# Mutations in a minibinder against a DUF1579 domain-containing protein

The target was a DUF1579 domain-containing protein from the Terrabacteria group.

Target sequence: MAETIDEAREAAATTQAPTRNPGLKALEKLVGTWKVSGETKGQLVYEWMEGGFFLIARGDTEQGGKRTKHIEIIGYDHEAGAEPANVLTSRLYTDQGDTLSYTHEVDDKGVTSWFGAKGSPAAFRARWIDDDTLSGAWEWPGGGYTLTLSRIKPSGAR

Starting minibinder sequence: SFSEEEIRIIARVLSSVFKPKGNWIVTFQIISIVMNSEDKKQLLEKLSKFLESNDMDNAKKVIEALSKANSPDELFKLFKEFSKE

This is the structural model for those sequences.
Amino acid sequence: MAETIDEAREAAATTQAPTRNPGLKALEKLVGTWKVSGETKGQLVYEWMEGGFFLIARGDTEQGGKRTKHIEIIGYDHEAGAEPANVLTSRLYTDQGDTLSYTHEVDDKGVTSWFGAKGSPAAFRARWIDDDTLSGAWEWPGGGYTLTLSRIKPSGAR
Amino acid sequence: SFSEEEIRIIARVLSSVFKPKGNWIVTFQIISIVMNSEDKKQLLEKLSKFLESNDMDNAKKVIEALSKANSPDELFKLFKEFSKE
């Protein structure tokens, strides 16, 4: 009658892992450690959070003499039980306690990011020069800055 | 709340005056204040608090000018005035 344990076991056995949004595949090229150069200098580290649904960026950068550390969480957000978002977004947390939000479009050729929503006056456009070099710029009314990410090869184990 | 055009004008004025070149965090914090403020009063309050630690002399002049602007045309005049360098 109540085969609750058997039903849960059978459901778990037939449950597939949640499907990742196909747009996440384009983020794989970002995985790794990067030297940042140009008007912004420092280091960015990108790694998948366990599960592969969110990419975590950790930055330690300097611009104009101001050093900033930050964490950015990138993915297709949704509330539990709601439909997953179909827009790639991120939230960035700084060592000054501020939060910033971005929208992204990423493909095999490069990255476009808007501060806030798509169409924002502040936008970033970058292109892959090769598999180890991403180069681009932020632009907004009255200003902007350039940056290049160059992959740092992992040192030997241990 | 500000219209999209008003936001673009305000962001351009602030970016020109505070010379955020070389400090992307300050730039985006200012843009965030503009985009997330519900009205002119809230904008000026948040901006005043934020700018205390940056360029106080320039900040006071900009805040005073923005407080007097009552239309998109006046915001455009501010932009031209501050963009001359």

All structures and outcomes described here came from computational prediction, and none was measured in an assay.

## 1. F28W

F28W was predicted to bind worse than the starting design. Binder F28, in helix 2, had packed against L100, F115 and W138, a hydrophobic patch on the target's strands. With tryptophan there, the complex could not be modelled confidently. The larger indole ring may have been a poor fit for a site that suited phenylalanine. The starting sequence remained the working design.

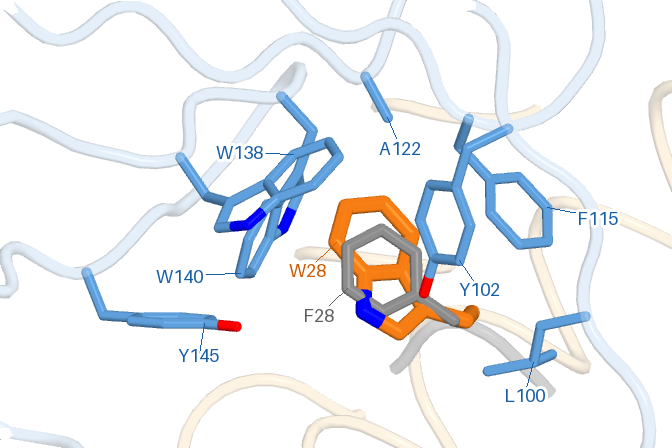
F28W is shown with target L100, F115, W138 and nearby residues, with the old side chain gray, the new one orange and the target's residues blue, as in all close-ups. Only one of the repeated predictions is pictured each time, with dashes for its possible hydrogen bonds; the text follows the consensus of the predictions, so the two can differ.

## 2. E4Y, F28L and M35A

Together, E4Y, F28L and M35A were predicted to be damaging. Binder E4, in helix 1, had made no stable contact, whereas F28 and M35 in helix 2 both touched target F115. No reliable pose emerged for the variant. Leucine and alanine are smaller than the residues they replaced and may have left the hydrophobic patch poorly covered, although the three effects could not be separated. None was kept.

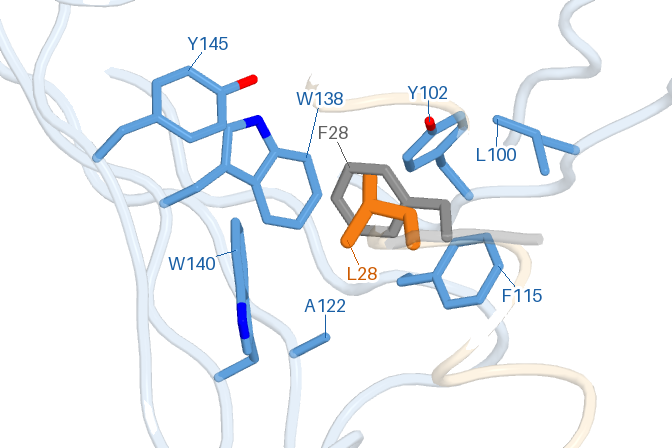
F28L is shown with target L100, F115, W138 and their neighbors.

## 3. R12Y, K21I and F28H

The design carrying R12Y, K21I and F28H was predicted to bind worse. Binder R12, in helix 1, had rested on target P141, while the loop residue K21 had no lasting partner. The new binding mode was uncertain. Histidine retains a ring at position 28 but is smaller and more polar, plausibly a poor match for target L100, F115 and W138. The other mutations may also have contributed, and all three were discarded.

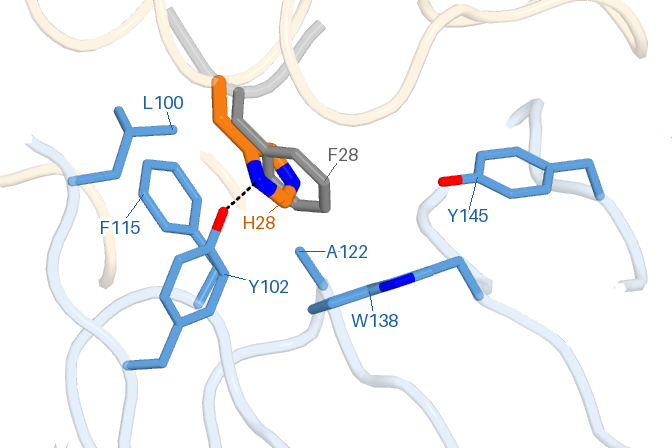
F28H is shown among target residues including L100, F115 and W138.

## 4. R8T

R8T was predicted to be tolerated, with binding about unchanged. Binder R8, in helix 1, had only grazed the target loop residues P121 and P141, which may explain why a much shorter side chain made little difference. The variant's pose was uncertain, however, so this reading was tentative. The working design retained arginine.

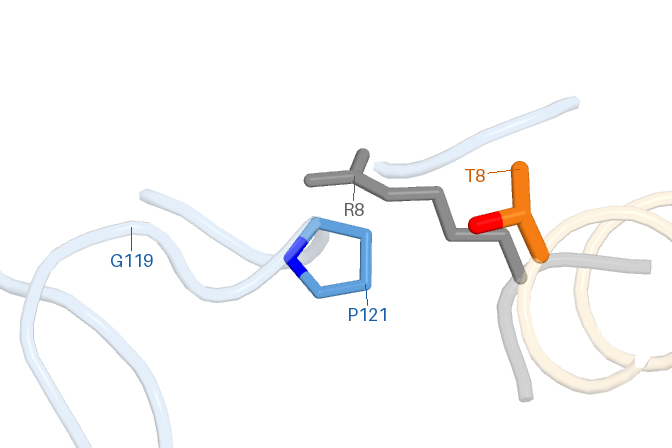
R8T is shown beside target G119 and P121.

## 5. K21H and T27M

The pair K21H and T27M was predicted to bind better. Neither lysine nor histidine at binder loop position 21 held a steady contact. In helix 2, M27 packed on target W140 as T27 had, and the adjacent F28 gained contact with target Y102. Methionine's longer, flexible, nonpolar side chain may cover an indole ring better than threonine does, but neither mutation was tested alone. Both entered the working design.

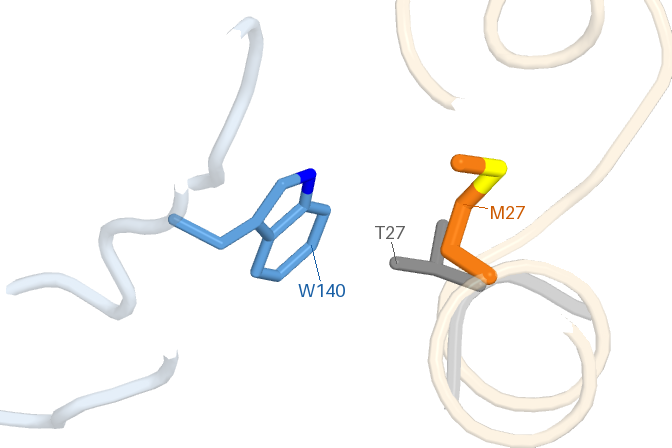
T27M is shown with target W140.

## 6. I25L and Q29R

Predicted binding was essentially unchanged by I25L and Q29R, both in helix 2. Binder I25 had touched target T68, T94 and D98. Leucine kept T94 and D98 but exchanged T68 for Q96, while binder W24 picked up T68. At position 29, arginine formed a salt bridge with target D98 in place of glutamine's hydrogen bond. The charges were complementary, but exposed salt bridges often add little because both partners must shed water. Neither mutation was carried forward.

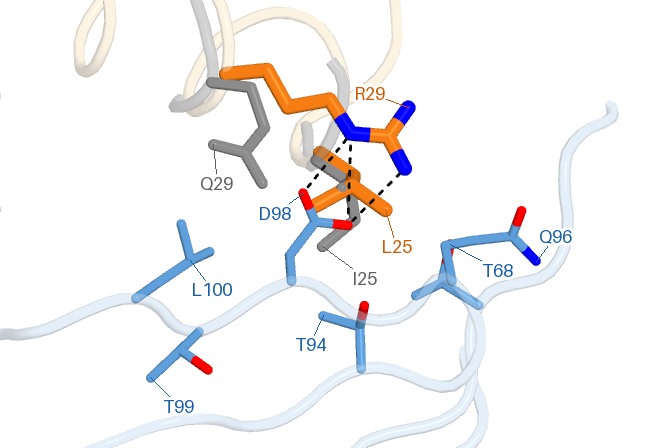
I25L and Q29R are shown with target T68, T94, Q96, D98 and nearby residues.

## 7. N23S

N23S was predicted to be damaging. Binder N23, in the loop just before helix 2, had packed against target Q63 and K66, whereas serine only brushed Q63. Although still polar, serine was probably too short to lie against these long target side chains. Asparagine stayed in the working design.

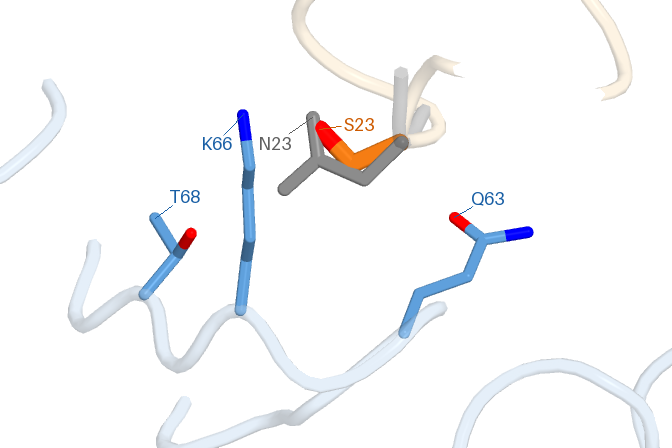
N23S is shown with target Q63, K66 and T68.

## 8. D57P

With D57P, the binder was predicted to bind better. Position 57 lay in the binder loop between helices 3 and 4, and neither residue made a steady contact with the target. The only change noted at the interface was that binder F28 lost target Y102, so the contacts did not explain the gain. Proline may have stiffened the loop, but this was conjecture. D57P joined the working design.

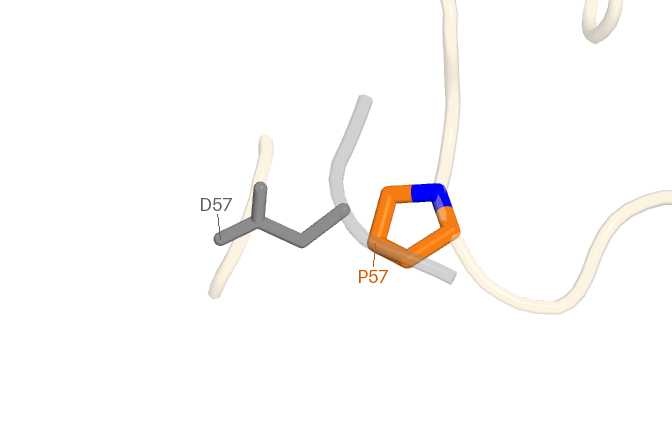
D57P is shown with no target residue close enough to be drawn.

## 9. S15H and I25T

S15H with I25T was predicted to bind far worse. Binder S15, in helix 1, had hydrogen-bonded to target W140 and the P141 backbone while packing on G142. Histidine lost those bonds, instead touching W140, G142 and G143 and bonding to the G142 backbone. In helix 2, threonine barely reached target T68, T94 and D98, which I25 had packed against.

The loss could have reflected a bulky ring displacing serine's hydrogen bonds, a polar group weakening the packing at position 25, or both. Binder F28 regained target Y102, suggesting that this contact was a poor guide to the outcome. The pair was dropped.

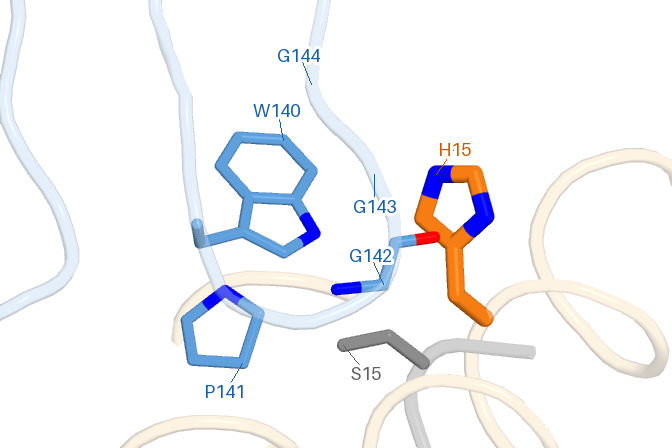
S15H is shown with the target segment from W140 to G144.

## 10. R12G and K19L

R12G and K19L, both in helix 1, were together predicted to be severely damaging. Binder R12 had packed on target P141 and G142, whereas glycine offered only a backbone-to-backbone hydrogen bond with P141. Binder K19 had hydrogen-bonded to the target G144 backbone; leucine, whose side chain cannot form such a bond, packed on W140 instead. Glycine also tends to destabilize helices. Either mutation could have loosened the hold on this part of the target, and neither was retained.

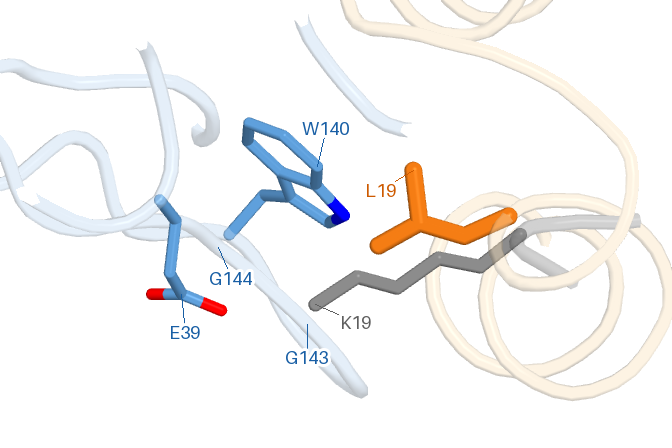
K19L is shown with target E39, W140, G143 and G144.

## 11. I31V

The single mutation I31V was predicted to bind much worse. Binder I31, in helix 2, had spanned target F115, A122 and W140, but valine reached only F115. The residues differ by just one methylene group, so the size of the loss suggested that this hydrophobic site needed isoleucine's full reach. I31 was preserved.

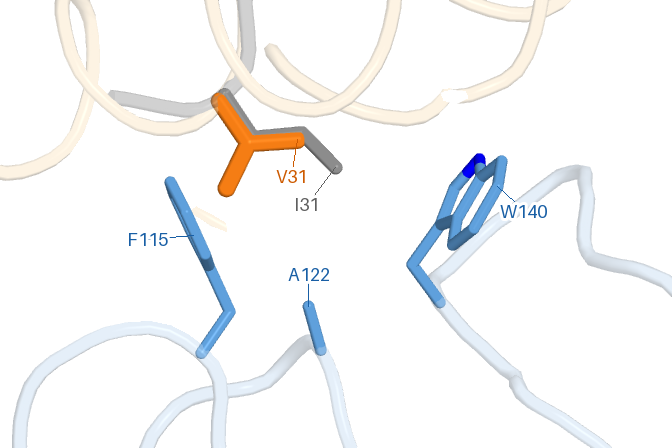
I31V is shown with target F115, A122 and W140.

## 12. S15Y and F28D

Combining S15Y and F28D was predicted to be highly damaging. In the working design, binder S15 hydrogen-bonded to target W140 and the P141 backbone, and F28 lay against target L100, F115, W138 and W140. The variant could not be placed confidently. Tyrosine may have crowded the space that serine occupied, and aspartate would have brought a charge into a hydrophobic site. Their separate costs were unknown, and both were rejected.

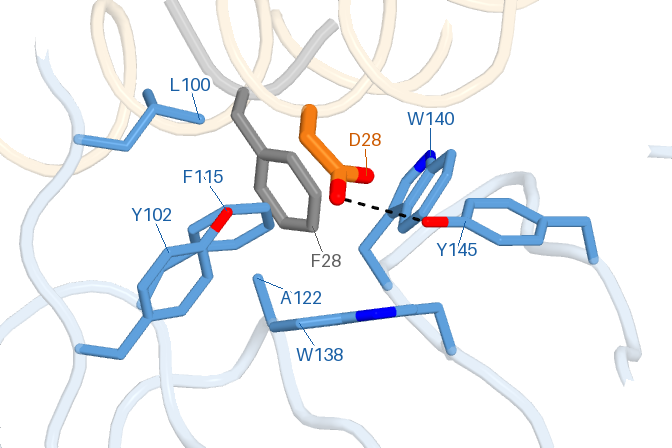
F28D is shown with target L100, F115, W138, W140 and surrounding residues.

## 13. W24V

W24V was predicted to bind far worse. Binder W24, at the start of helix 2, had packed against target Q63, H70, L92 and Y145, with its backbone hydrogen-bonded to Q63. The valine variant yielded no dependable pose. A small branched side chain probably could not fill the broad site covered by the indole, suggesting that W24 was an anchor. Tryptophan was kept.

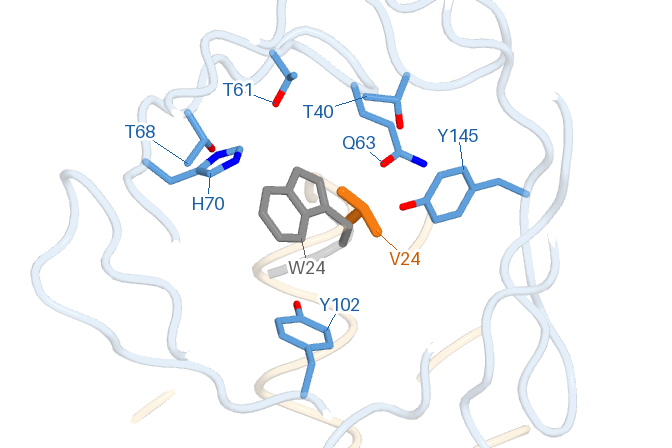
W24V is shown with target Q63, H70, Y145 and other nearby residues.

## 14. N23F and S32A

A design with N23F and S32A was predicted to bind much worse. The binder loop residue N23 had touched target K66, and S32 in helix 2 had touched target F115. Both mutations removed a polar group, which may have mattered, but without a trustworthy pose the loss could not be traced to either position. The working design was unchanged.

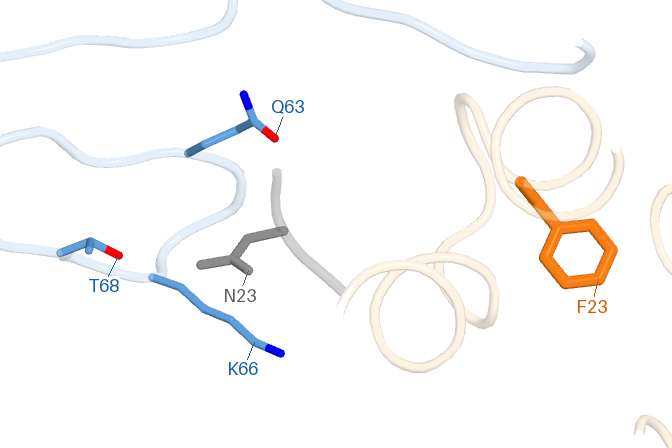
N23F is shown with target Q63, K66 and T68, with the variant laid onto the earlier design's pose.

## 15. I25V, Q29N and E52K

I25V, Q29N and E52K were jointly predicted to be advantageous. In helix 2, binder V25 maintained isoleucine's packing on target T68, T94 and D98. Valine has nearly the shape of the threonine tried in design 9 but is nonpolar, which may have helped it keep these contacts. Binder N29 preserved the hydrogen bond to target D98 with a shorter amide, though without glutamine's packing. Position 52, in helix 3, had no steady contact before or after its charge reversal. The contacts did not reveal the source of the gain, and all three mutations passed into the working design.

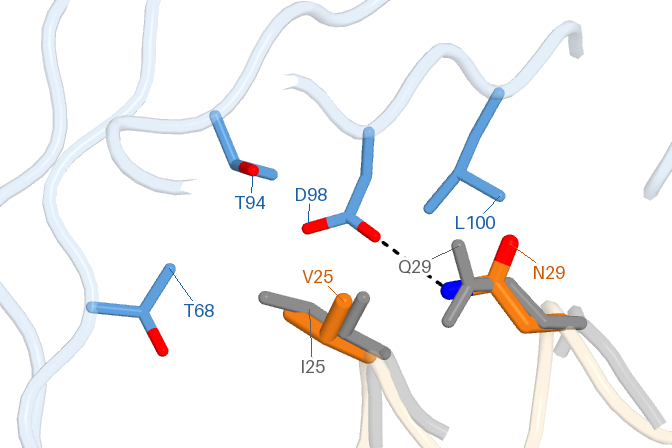
I25V and Q29N are shown with target T68, T94, D98 and L100.

## 16. A11I

A11I was predicted to bind better. Binder A11, in helix 1, had scarcely touched target P141, whereas isoleucine packed on both P121 and P141. Proline rings offer nonpolar surface, and the larger side chain probably filled space between these target loops. Binder S15 also shifted its hydrogen bond from the backbone of target P141 to that of G142. The mutation was adopted.

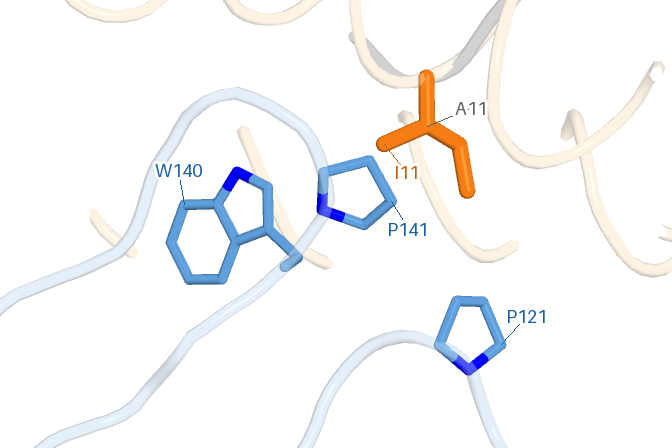
A11I is shown with target P121, W140 and P141.

## 17. N23Y, N58G and A59W

N23Y, N58G and A59W were predicted to be neutral as a group. Binder Y23 still packed on target Q63 and K66 but lacked the hydrogen bond that N23 now made to T68. Binder positions 58, in a loop, and 59, in helix 4, had no steady contact in either form. Elsewhere, binder V25 lost target T68, and the S15 bond returned from target G142 to P141. Tyrosine's reach and polar tip may have suited position 23, although the accompanying mutations could have masked a cost. None was carried forward.

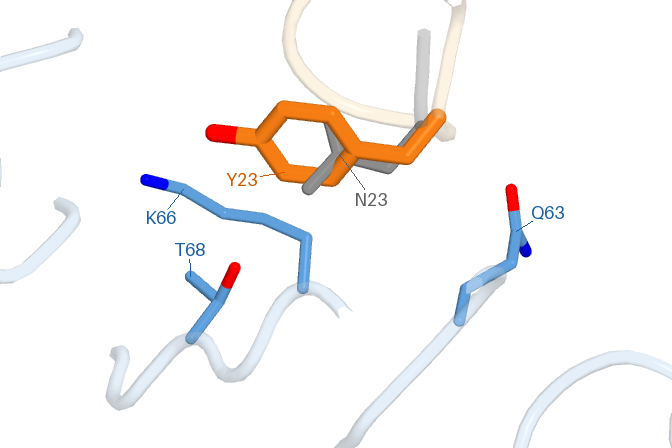
N23Y is shown with target Q63, K66 and T68.

## The final design and what the predictions favored

Design 16 was the best overall, carrying A11I, K21H, I25V, T27M, Q29N, E52K and D57P. It was predicted to bind far better than the starting design, with a confidently modelled interface.

Final sequence: SFSEEEIRIIIRVLSSVFKPHGNWVVMFNIISIVMNSEDKKQLLEKLSKFLKSNDMPNAKKVIEALSKANSPDELFKLFKEFSKE

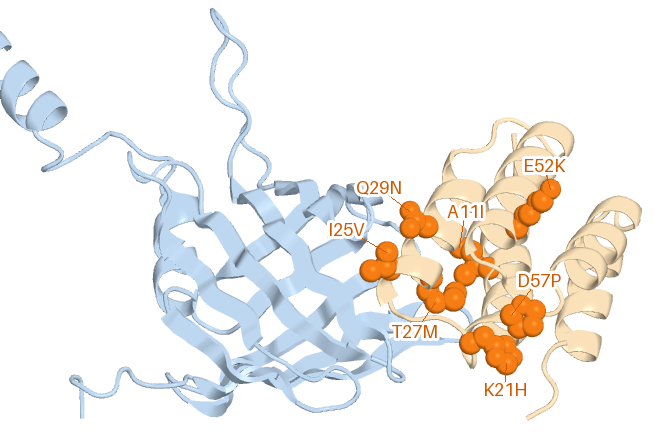
The final complex is shown with the target pale blue, the binder pale orange and the side chains that differ from the start as orange spheres.

The predictions favored a closely fitted hydrophobic face on binder helix 2. Tryptophan at 24 covered target H70, L92 and Y145, phenylalanine at 28 met L100, F115, W138, W140 and Y145, and isoleucine at 31 spanned F115, A122 and W140. Around these, binder M27 lay on target W140, S32 on F115 and M35 on P121. A nonpolar residue at 25 suited target T94 and its neighbors, and an amide at 29 paired with target D98, where a salt bridge brought no evident benefit.

On helix 1, the predictions favored isoleucine at 11 against target P121 and P141, with R12 alongside. They also favored a small hydrogen-bonding residue at 15, facing target W140 and the following loop, although positions 12, 15 and 19 were changed only in combinations. In the binder loop, position 23 appeared to need a polar side chain long enough to reach target Q63 and K66. Proline at 57 was favored without any steady target contact.

The clearest changes to avoid were shrinking binder W24, I31 or N23 and replacing F28, since every design with a larger, smaller or charged residue at 28 was predicted to bind worse.